# An antibody against the helix and strand of a HalOD1 domain

How do you grip a surface that offers mostly short side chains and bare backbone? At this site, a helical stretch of largely apolar residues lay beside a threonine-rich strand. A binder had to satisfy both the close fit of hydrophobic packing and the strict geometry of hydrogen bonds.

The target was a HalOD1 output domain-containing protein from Natrinema, possibly just one domain of it: MTKNENGRIHRFDSIADETPTEAVIRSHASLRDKQPIDLSPLADAIPCNALNALVNTGDEVTVTFTYEGTQTTVHGDGEIVIHEPA

The starting binder was an antibody Fv: VH: QVQLQQSGAEVKKPGESLKISCKGSGYSFTVSFIGWVRQMPGKGLEWMGIILPGADYIRYSPSFQGQVTISADKSISTAYMQWSSLKASDTAMYYCARSEWYGGIIVGSRNDEPEEIWGQGTMVTVSS VL: DIQMTQSPSTLSASVGDRVTITCRASQSIGSSLAWYQQKPGKAPKLLIYQASTLQSGVPSRFSGSESGTEFTLTISSLQPDDFATYYCQQEFSEPLTFGQGTKLEIK

Predicted structure:
Amino acid sequence: MTKNENGRIHRFDSIADETPTEAVIRSHASLRDKQPIDLSPLADAIPCNALNALVNTGDEVTVTFTYEGTQTTVHGDGEIVIHEPA
Amino acid sequence: QVQLQQSGAEVKKPGESLKISCKGSGYSFTVSFIGWVRQMPGKGLEWMGIILPGADYIRYSPSFQGQVTISADKSISTAYMQWSSLKASDTAMYYCARSEWYGGIIVGSRNDEPEEIWGQGTMVTVSS
Amino acid sequence: DIQMTQSPSTLSASVGDRVTITCRASQSIGSSLAWYQQKPGKAPKLLIYQASTLQSGVPSRFSGSESGTEFTLTISSLQPDDFATYYCQQEFSEPLTFGQGTKLEIK
């Protein structure tokens, strides 16, 4: 299979007063049944300040990156989508 | 139509200040990176730095840190590069480029693919 | 800083030739490499990003490949419009360094 069609998609919502960085970490921790401190540092994968700034610019923006072996998409409306490969 | 329009050519003397501009149109200015690239006469391309105009997120190449100032005015969709005191070695073509790629992230909208657009360049000549 | 070593510096070729240009990174950059074409007096034009993905509107005679830290731009059958200077750029870590360029000239 050469497409992401066979992967699993997991959807999470941000919560009040949570930065996009925090929401990504919480979503991945929940998905993997881990504590946030047990994940690889998000700052080693992406510039977290840029992520936070971009997501907060508007509801229509999407920010996509690779983290914990998955493609993660953060939407400006607060939705986080994690694509696990098959 | 997405465009970056750069300010016109400049002829300056050493020690003078200069601010050149890069005006974006046809896209959301605050959600895209603007990168700056120098090309000295007859030489290759050099990455100078990048700005995210919707935030206070600015990064410089170490070679240019402290030598120039990158800024933006989002009310007029314009990015700037600024020298406080020009040197003859600043003689070059300066390009701005809009990019939806940076640091391992891809910025998009719900239905668009990544796009990179370059300004036409601003020639800066610094001579006595 | 990641150094990008581009070769050759100048390449002479005829219309119809198959041409390759190589860029080597001083350390691993994954697939985070772009190729640009620049004609005199013009801004650079993105040809390929992520090592092998063609930018929309770029002719299919252009292709990119990678092996370890070595990246190759190939033009399968050179056209008159392809005589230009070509640059690679790594997009993995700051500063986002360019190769020194390859000038492709008419033989």

All structures and outcomes here came from computer prediction, and none was confirmed by experiment. Numbering runs sequentially along each chain. Antibody residues carry their chain name, VH or VL, and unlabelled residues belong to the target.

At the start, CDR-H1 and CDR-H2 of VH rested on the helix, while CDR-H3 hydrogen-bonded to the strand at T62 and T64. Each trial mutated the best design so far, the incumbent, and was judged against it.

## The middle of CDR-H3 and the helix

Trial 1 combined VH G104V and VH I106Q. The glycine had grazed I46, T64 and F65, and the isoleucine had paired with T64, backbone to backbone. Predicted affinity fell. The glutamine kept that bond and the valine made only light contact. VH R110 gained a hydrogen bond to H75, but VH L52 left A53 and VH Y57 left N49, so weaker helix packing may have been the cost.

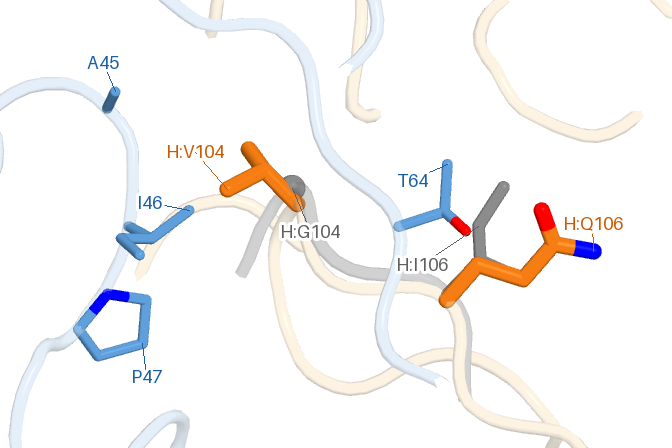
VH G104V and VH I106Q near A45, I46, P47 and T64, with old side chains gray, new ones orange and target residues blue. Each close-up shows one of several predicted models, with close polar atoms joined by dashes; the text follows the consensus of the predictions, so the two can differ.

Trial 2 made VH A55I, where alanine had packed against A53, and VH G104W, at the same lightly touching glycine. This design was predicted to bind worse. The isoleucine reached A50, A53 and L54, and the tryptophan lay on A45 and F65. However, VH F33, VH L52 and VH Y57 lost helix contacts, suggesting that the added bulk displaced its neighbours.

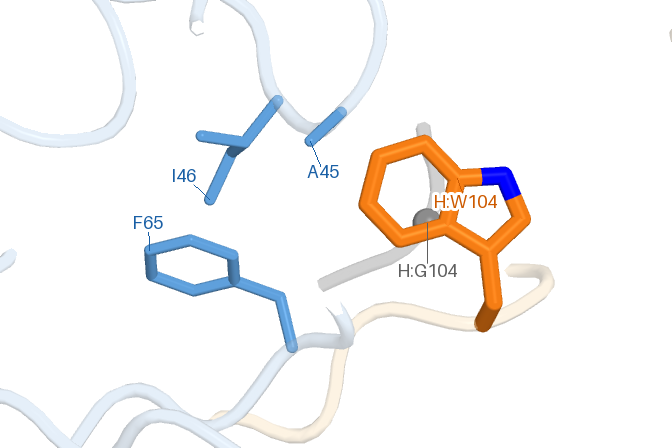
VH G104W with A45, I46 and F65.

## CDR-H3 along the strand

Trial 3 introduced VH G108I and VH R110K. The glycine had hydrogen-bonded to T62 through its backbone, and the arginine had no steady partner. The pair was predicted to stabilize the complex, and it became the incumbent.

The isoleucine kept the backbone pairing with T62, though not the glycine's additional bond. The lysine packed against E60, paired with its backbone and formed a salt bridge. The pose shifted too: VH V31 gained L54, VH A55 moved from A53 to A50, and VH Y57 reached P47, while VH F33 left L54 and VH L52 left A53. Longer strand pairing plausibly helped, although neither mutation was tested alone.

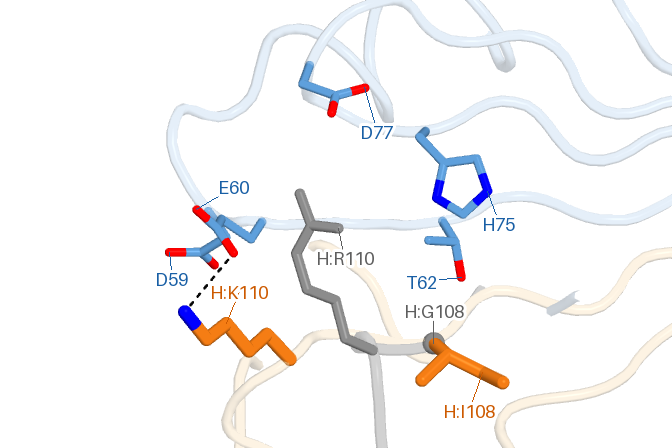
VH G108I and VH R110K with D59, E60, T62, H75 and D77.

Trial 4 changed those positions again, with VH I108R and VH K110D replacing the partners of T62 and E60. The result was predicted to bind worse. The arginine kept the backbone bond and packed on T62, but the aspartate found no steady contact, and the helix contacts slid back toward their starting arrangement. Repulsion between the aspartate and E60 was a likely contributor.

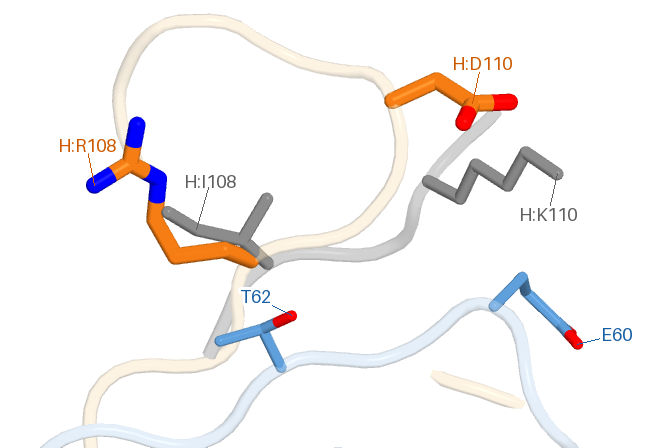
VH I108R and VH K110D beside E60 and T62.

In trial 5, VH G104D replaced a glycine that skimmed T64, F65 and T66, and VH I108P replaced the isoleucine bonded to T62. Predicted affinity fell steeply. Both new residues merely brushed the target, the T62 bond vanished, and the pose shifted. Proline has no amide hydrogen to donate, which probably interrupted the strand pairing; an aspartate near apolar A45 and I46 may have added to the penalty.

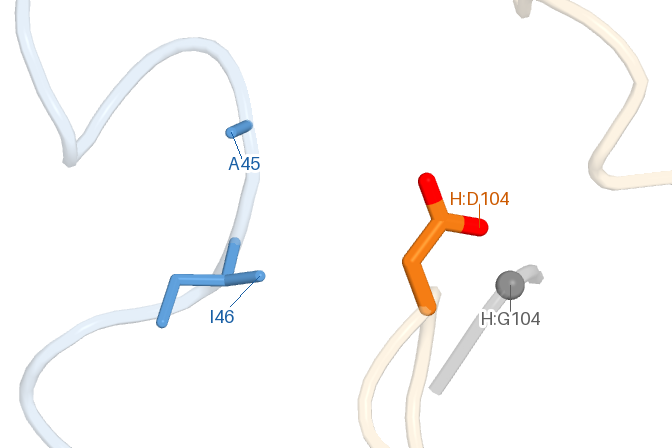
VH G104D near A45 and I46.

Trial 6 put aromatic rings at two positions, VH L52F and VH I108W. The leucine had packed against L54, and the isoleucine had paired with T62. The mutations were predicted to destabilize the complex severely. Both contacts survived, and the tryptophan also packed on T62, but VH K110 lost its backbone bond to E60. Either ring could have pushed the end of the pairing out of line.

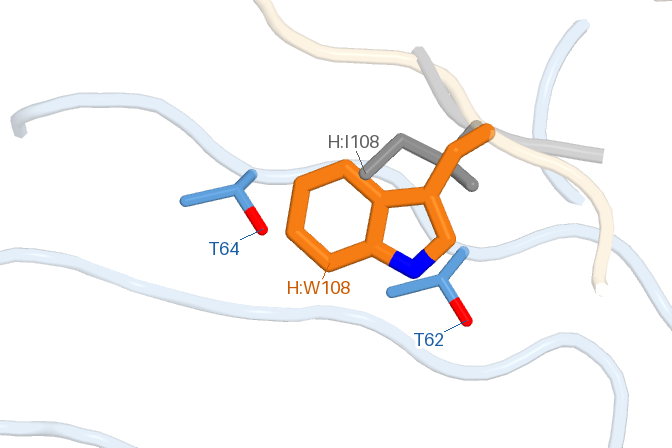
VH I108W with T62 and T64.

Trial 7 tried VH I106T and VH V107I. The first position had bonded to the backbone of T64, and the second had packed against L54 and V63. Predicted affinity was essentially unchanged, and the incumbent stayed. All those contacts persisted. A backbone bond can tolerate different side chains, and both replacements kept the beta-branching that suits a strand.

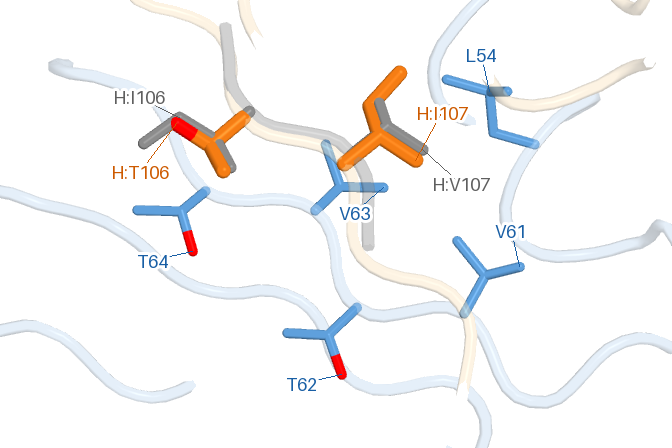
VH I106T and VH V107I with L54 and V61 through T64.

Trial 8 paired VH L52V, at the leucine on L54, with VH K110R, at the lysine engaging E60. The design was predicted to bind far worse. The valine still reached L54, but VH V31 no longer did. The arginine retained the backbone bond while losing the salt bridge and packing. Equal charge apparently did not guarantee equal fit, though the shorter valine may have shared responsibility.

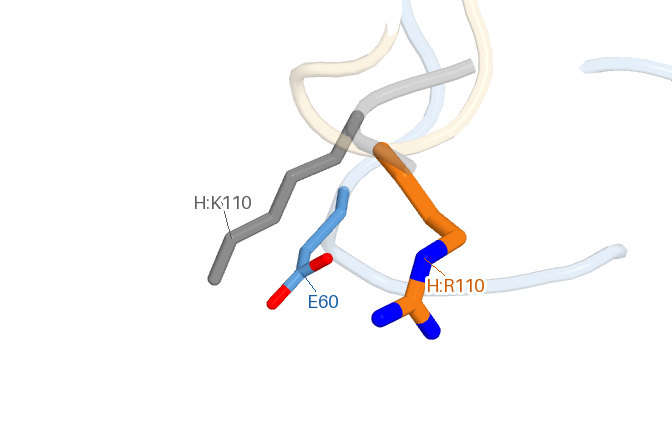
VH K110R beside E60.

## CDR-H2 over the helix

Trial 9 made VH L52E and VH Y57P, at residues that had rested on L54 and P47 respectively. Predicted affinity dropped sharply. The model could not place the antibody with confidence, so there were no new contacts to read. A charge against a hydrophobic surface, or a proline constraining the loop, could each have been responsible.

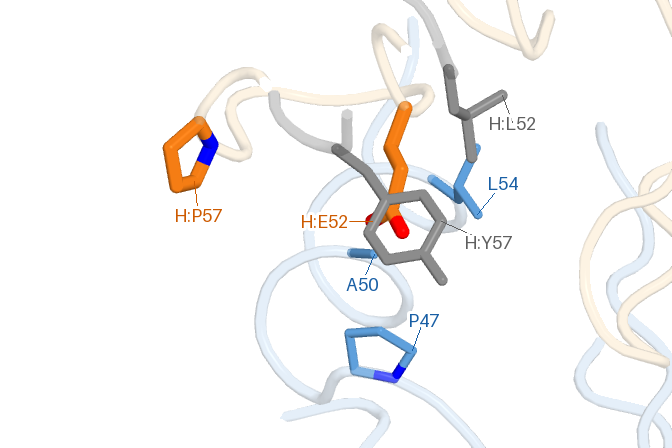
VH L52E and VH Y57P with P47, A50 and L54.

Trial 10 tested VH L52K alone, again replacing the leucine that covered L54. This mutation was predicted to destabilize the complex greatly, and no reliable binding arrangement emerged. Here the loss belonged to one position. Burying a charge means stripping away its water, and L54 presumably offered nothing in return.

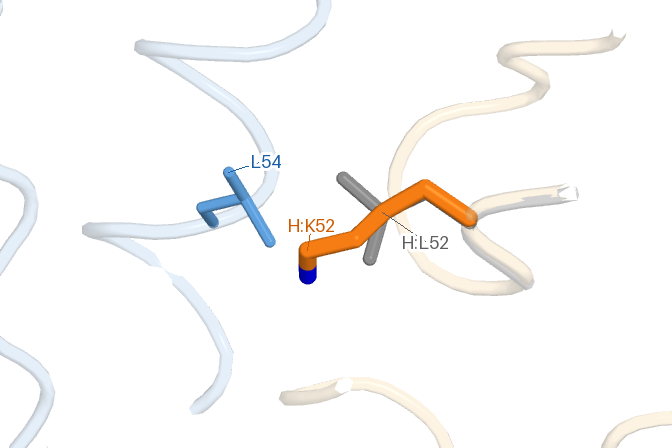
VH L52K, laid onto the incumbent's pose, beside L54.

## The flanks of CDR-H3, and CDR-H1

Trial 11 brought VH W101R and VH S109V. The tryptophan had no lasting target contact, and the serine had lightly touched D59, E60 and V61. Predicted affinity rose, and both mutations passed into the new incumbent. The arginine made no steady contact either, and the valine only grazed E60 and V61, so contacts did not explain the gain. Valine's preference for an extended backbone, or arginine's charge near an acidic target, might have helped.

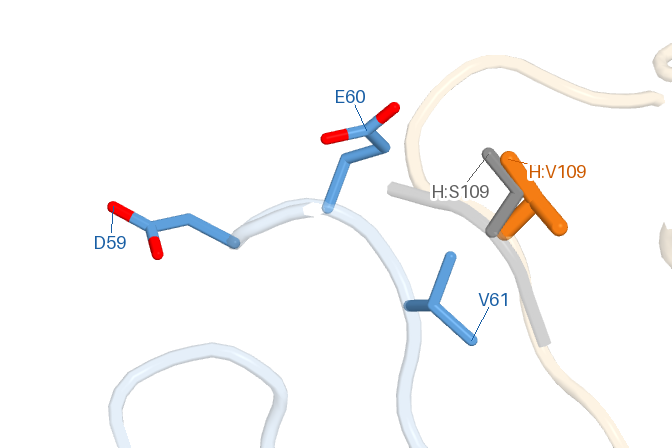
VH S109V with D59, E60 and V61.

Trial 12 combined VH V31R and VH V109Y. The first valine had packed against L54 and T57, while the second had skimmed E60 and V61. The variant was predicted to bind much worse. The arginine formed a salt bridge with E60 and the tyrosine packed on V61, but position 31 of VH gave up its helix contacts, and VH A55 left A50. The new interactions apparently could not repay that loss.

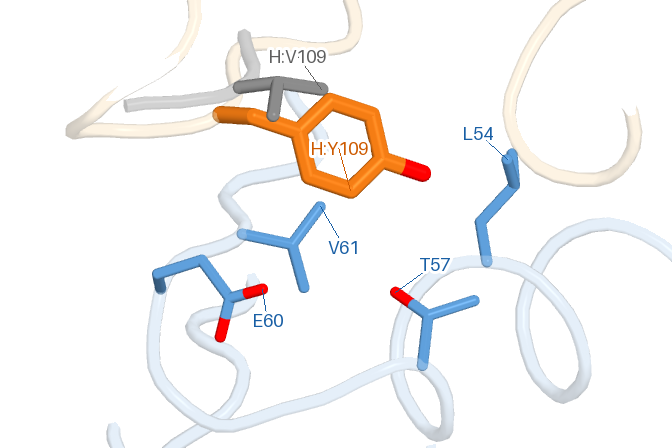
VH V109Y with L54, T57, E60 and V61.

## CDR-H2 around A53 and P47

Trial 13 was a single mutation, VH G54V, at a glycine that had only just reached A53. It was predicted to stabilize the complex and was carried forward as the incumbent. The valine packed against both A53 and L54. It probably filled an apolar gap, and no other contacts were seen to suffer.

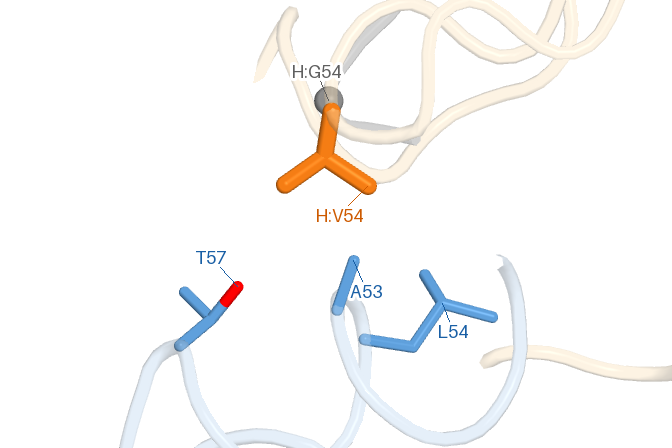
VH G54V with A53, L54 and T57.

Trial 14 made VH Y57D, removing the ring that lay on P47. The design was predicted to bind about as well, so the incumbent kept its tyrosine. The aspartate made only glancing contact with P47 and A50. The ring's packing therefore seemed to contribute little, perhaps because it sat at the exposed rim.

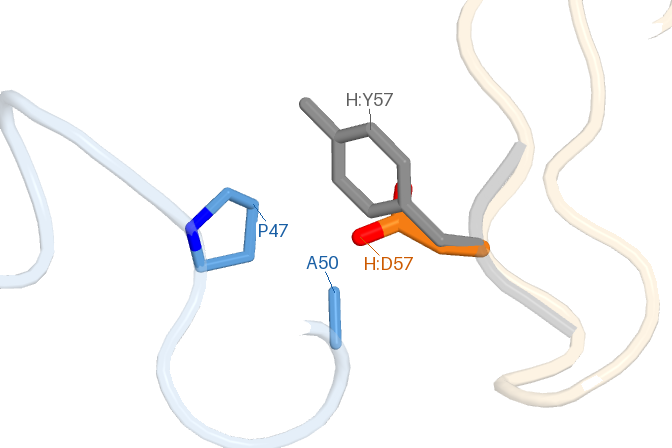
VH Y57D near P47 and A50.

Trial 15 introduced VH V54W and VH I108H, replacing the valine on A53 and L54 and the isoleucine paired with T62. Predicted affinity fell. The tryptophan kept the packing, extended it to T57 and hydrogen-bonded to the backbone of A53, while the histidine kept the T62 bond. These contacts did not account for the decline. Crowding by the indole or loss of beta-branching in the strand were both possible.

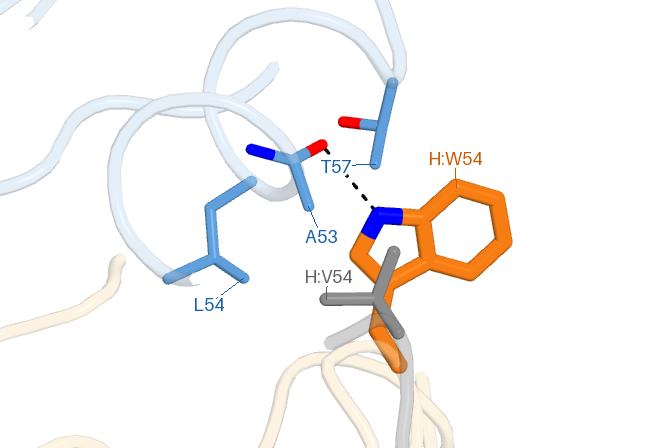
VH V54W with A53, L54 and T57.

Trial 16 made VH L52R and VH V54I. Both old residues had packed against L54, and the valine against A53 as well. The pair was predicted to destabilize the complex heavily, and the model settled on no trustworthy pose. The isoleucine could not be judged separately, but the arginine echoed the other charged replacements of VH L52.

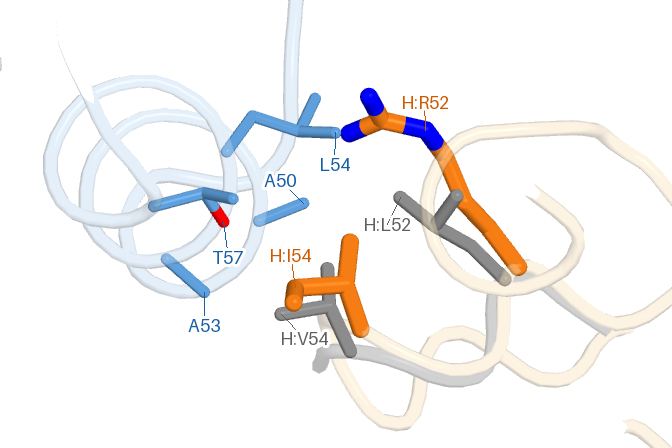
VH L52R and VH V54I, laid onto the incumbent's pose, with A50, A53, L54 and T57.

## What the site asks of a binder

The best design came from trial 13 and carried VH G54V, W101R, G108I, S109V and R110K. It was predicted to bind far better than the start, with a confidently modelled interface.

Its sequence was: VH: QVQLQQSGAEVKKPGESLKISCKGSGYSFTVSFIGWVRQMPGKGLEWMGIILPVADYIRYSPSFQGQVTISADKSISTAYMQWSSLKASDTAMYYCARSERYGGIIVIVKNDEPEEIWGQGTMVTVSS VL: DIQMTQSPSTLSASVGDRVTITCRASQSIGSSLAWYQQKPGKAPKLLIYQASTLQSGVPSRFSGSESGTEFTLTISSLQPDDFATYYCQQEFSEPLTFGQGTKLEIK

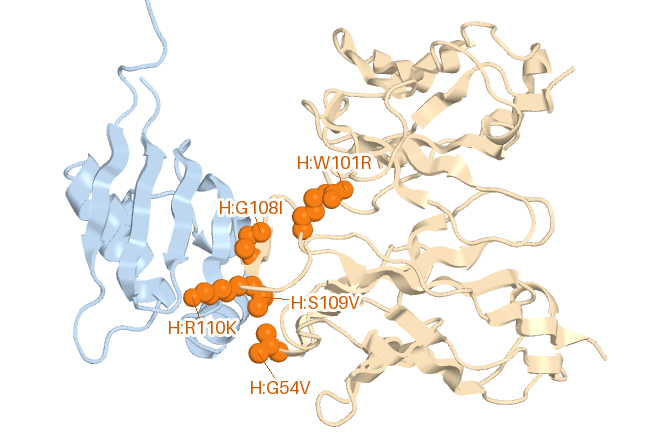
The whole final complex, with the target pale blue, the binder pale orange and side chains that differ from the start as orange spheres.

On the helix, the predictions favored modest hydrophobic side chains gathered around L54: VH V31, VH L52, VH V54 and VH V107, with VH A55 on A50. Nearby, VH I105 covered I46. Every design that replaced VH L52 fared far worse, although only lysine was tested alone.

Along the strand, they favored unbroken backbone pairing of VH I106 with T64, VH I108 with T62, and VH K110 with E60. Isoleucine at VH 108 and lysine at VH 110 did best, always in combined changes. VH 106 accepted threonine, VH 107 isoleucine, and VH 57 aspartate.

The predictions argued against charge facing L54, proline within the paired strand, and an acid opposite E60. No design improved when it replaced VH G104 or introduced a large ring, even when that ring made new contacts. This target appeared to want compact apolar packing on its helix and an undisturbed backbone partner for its strand.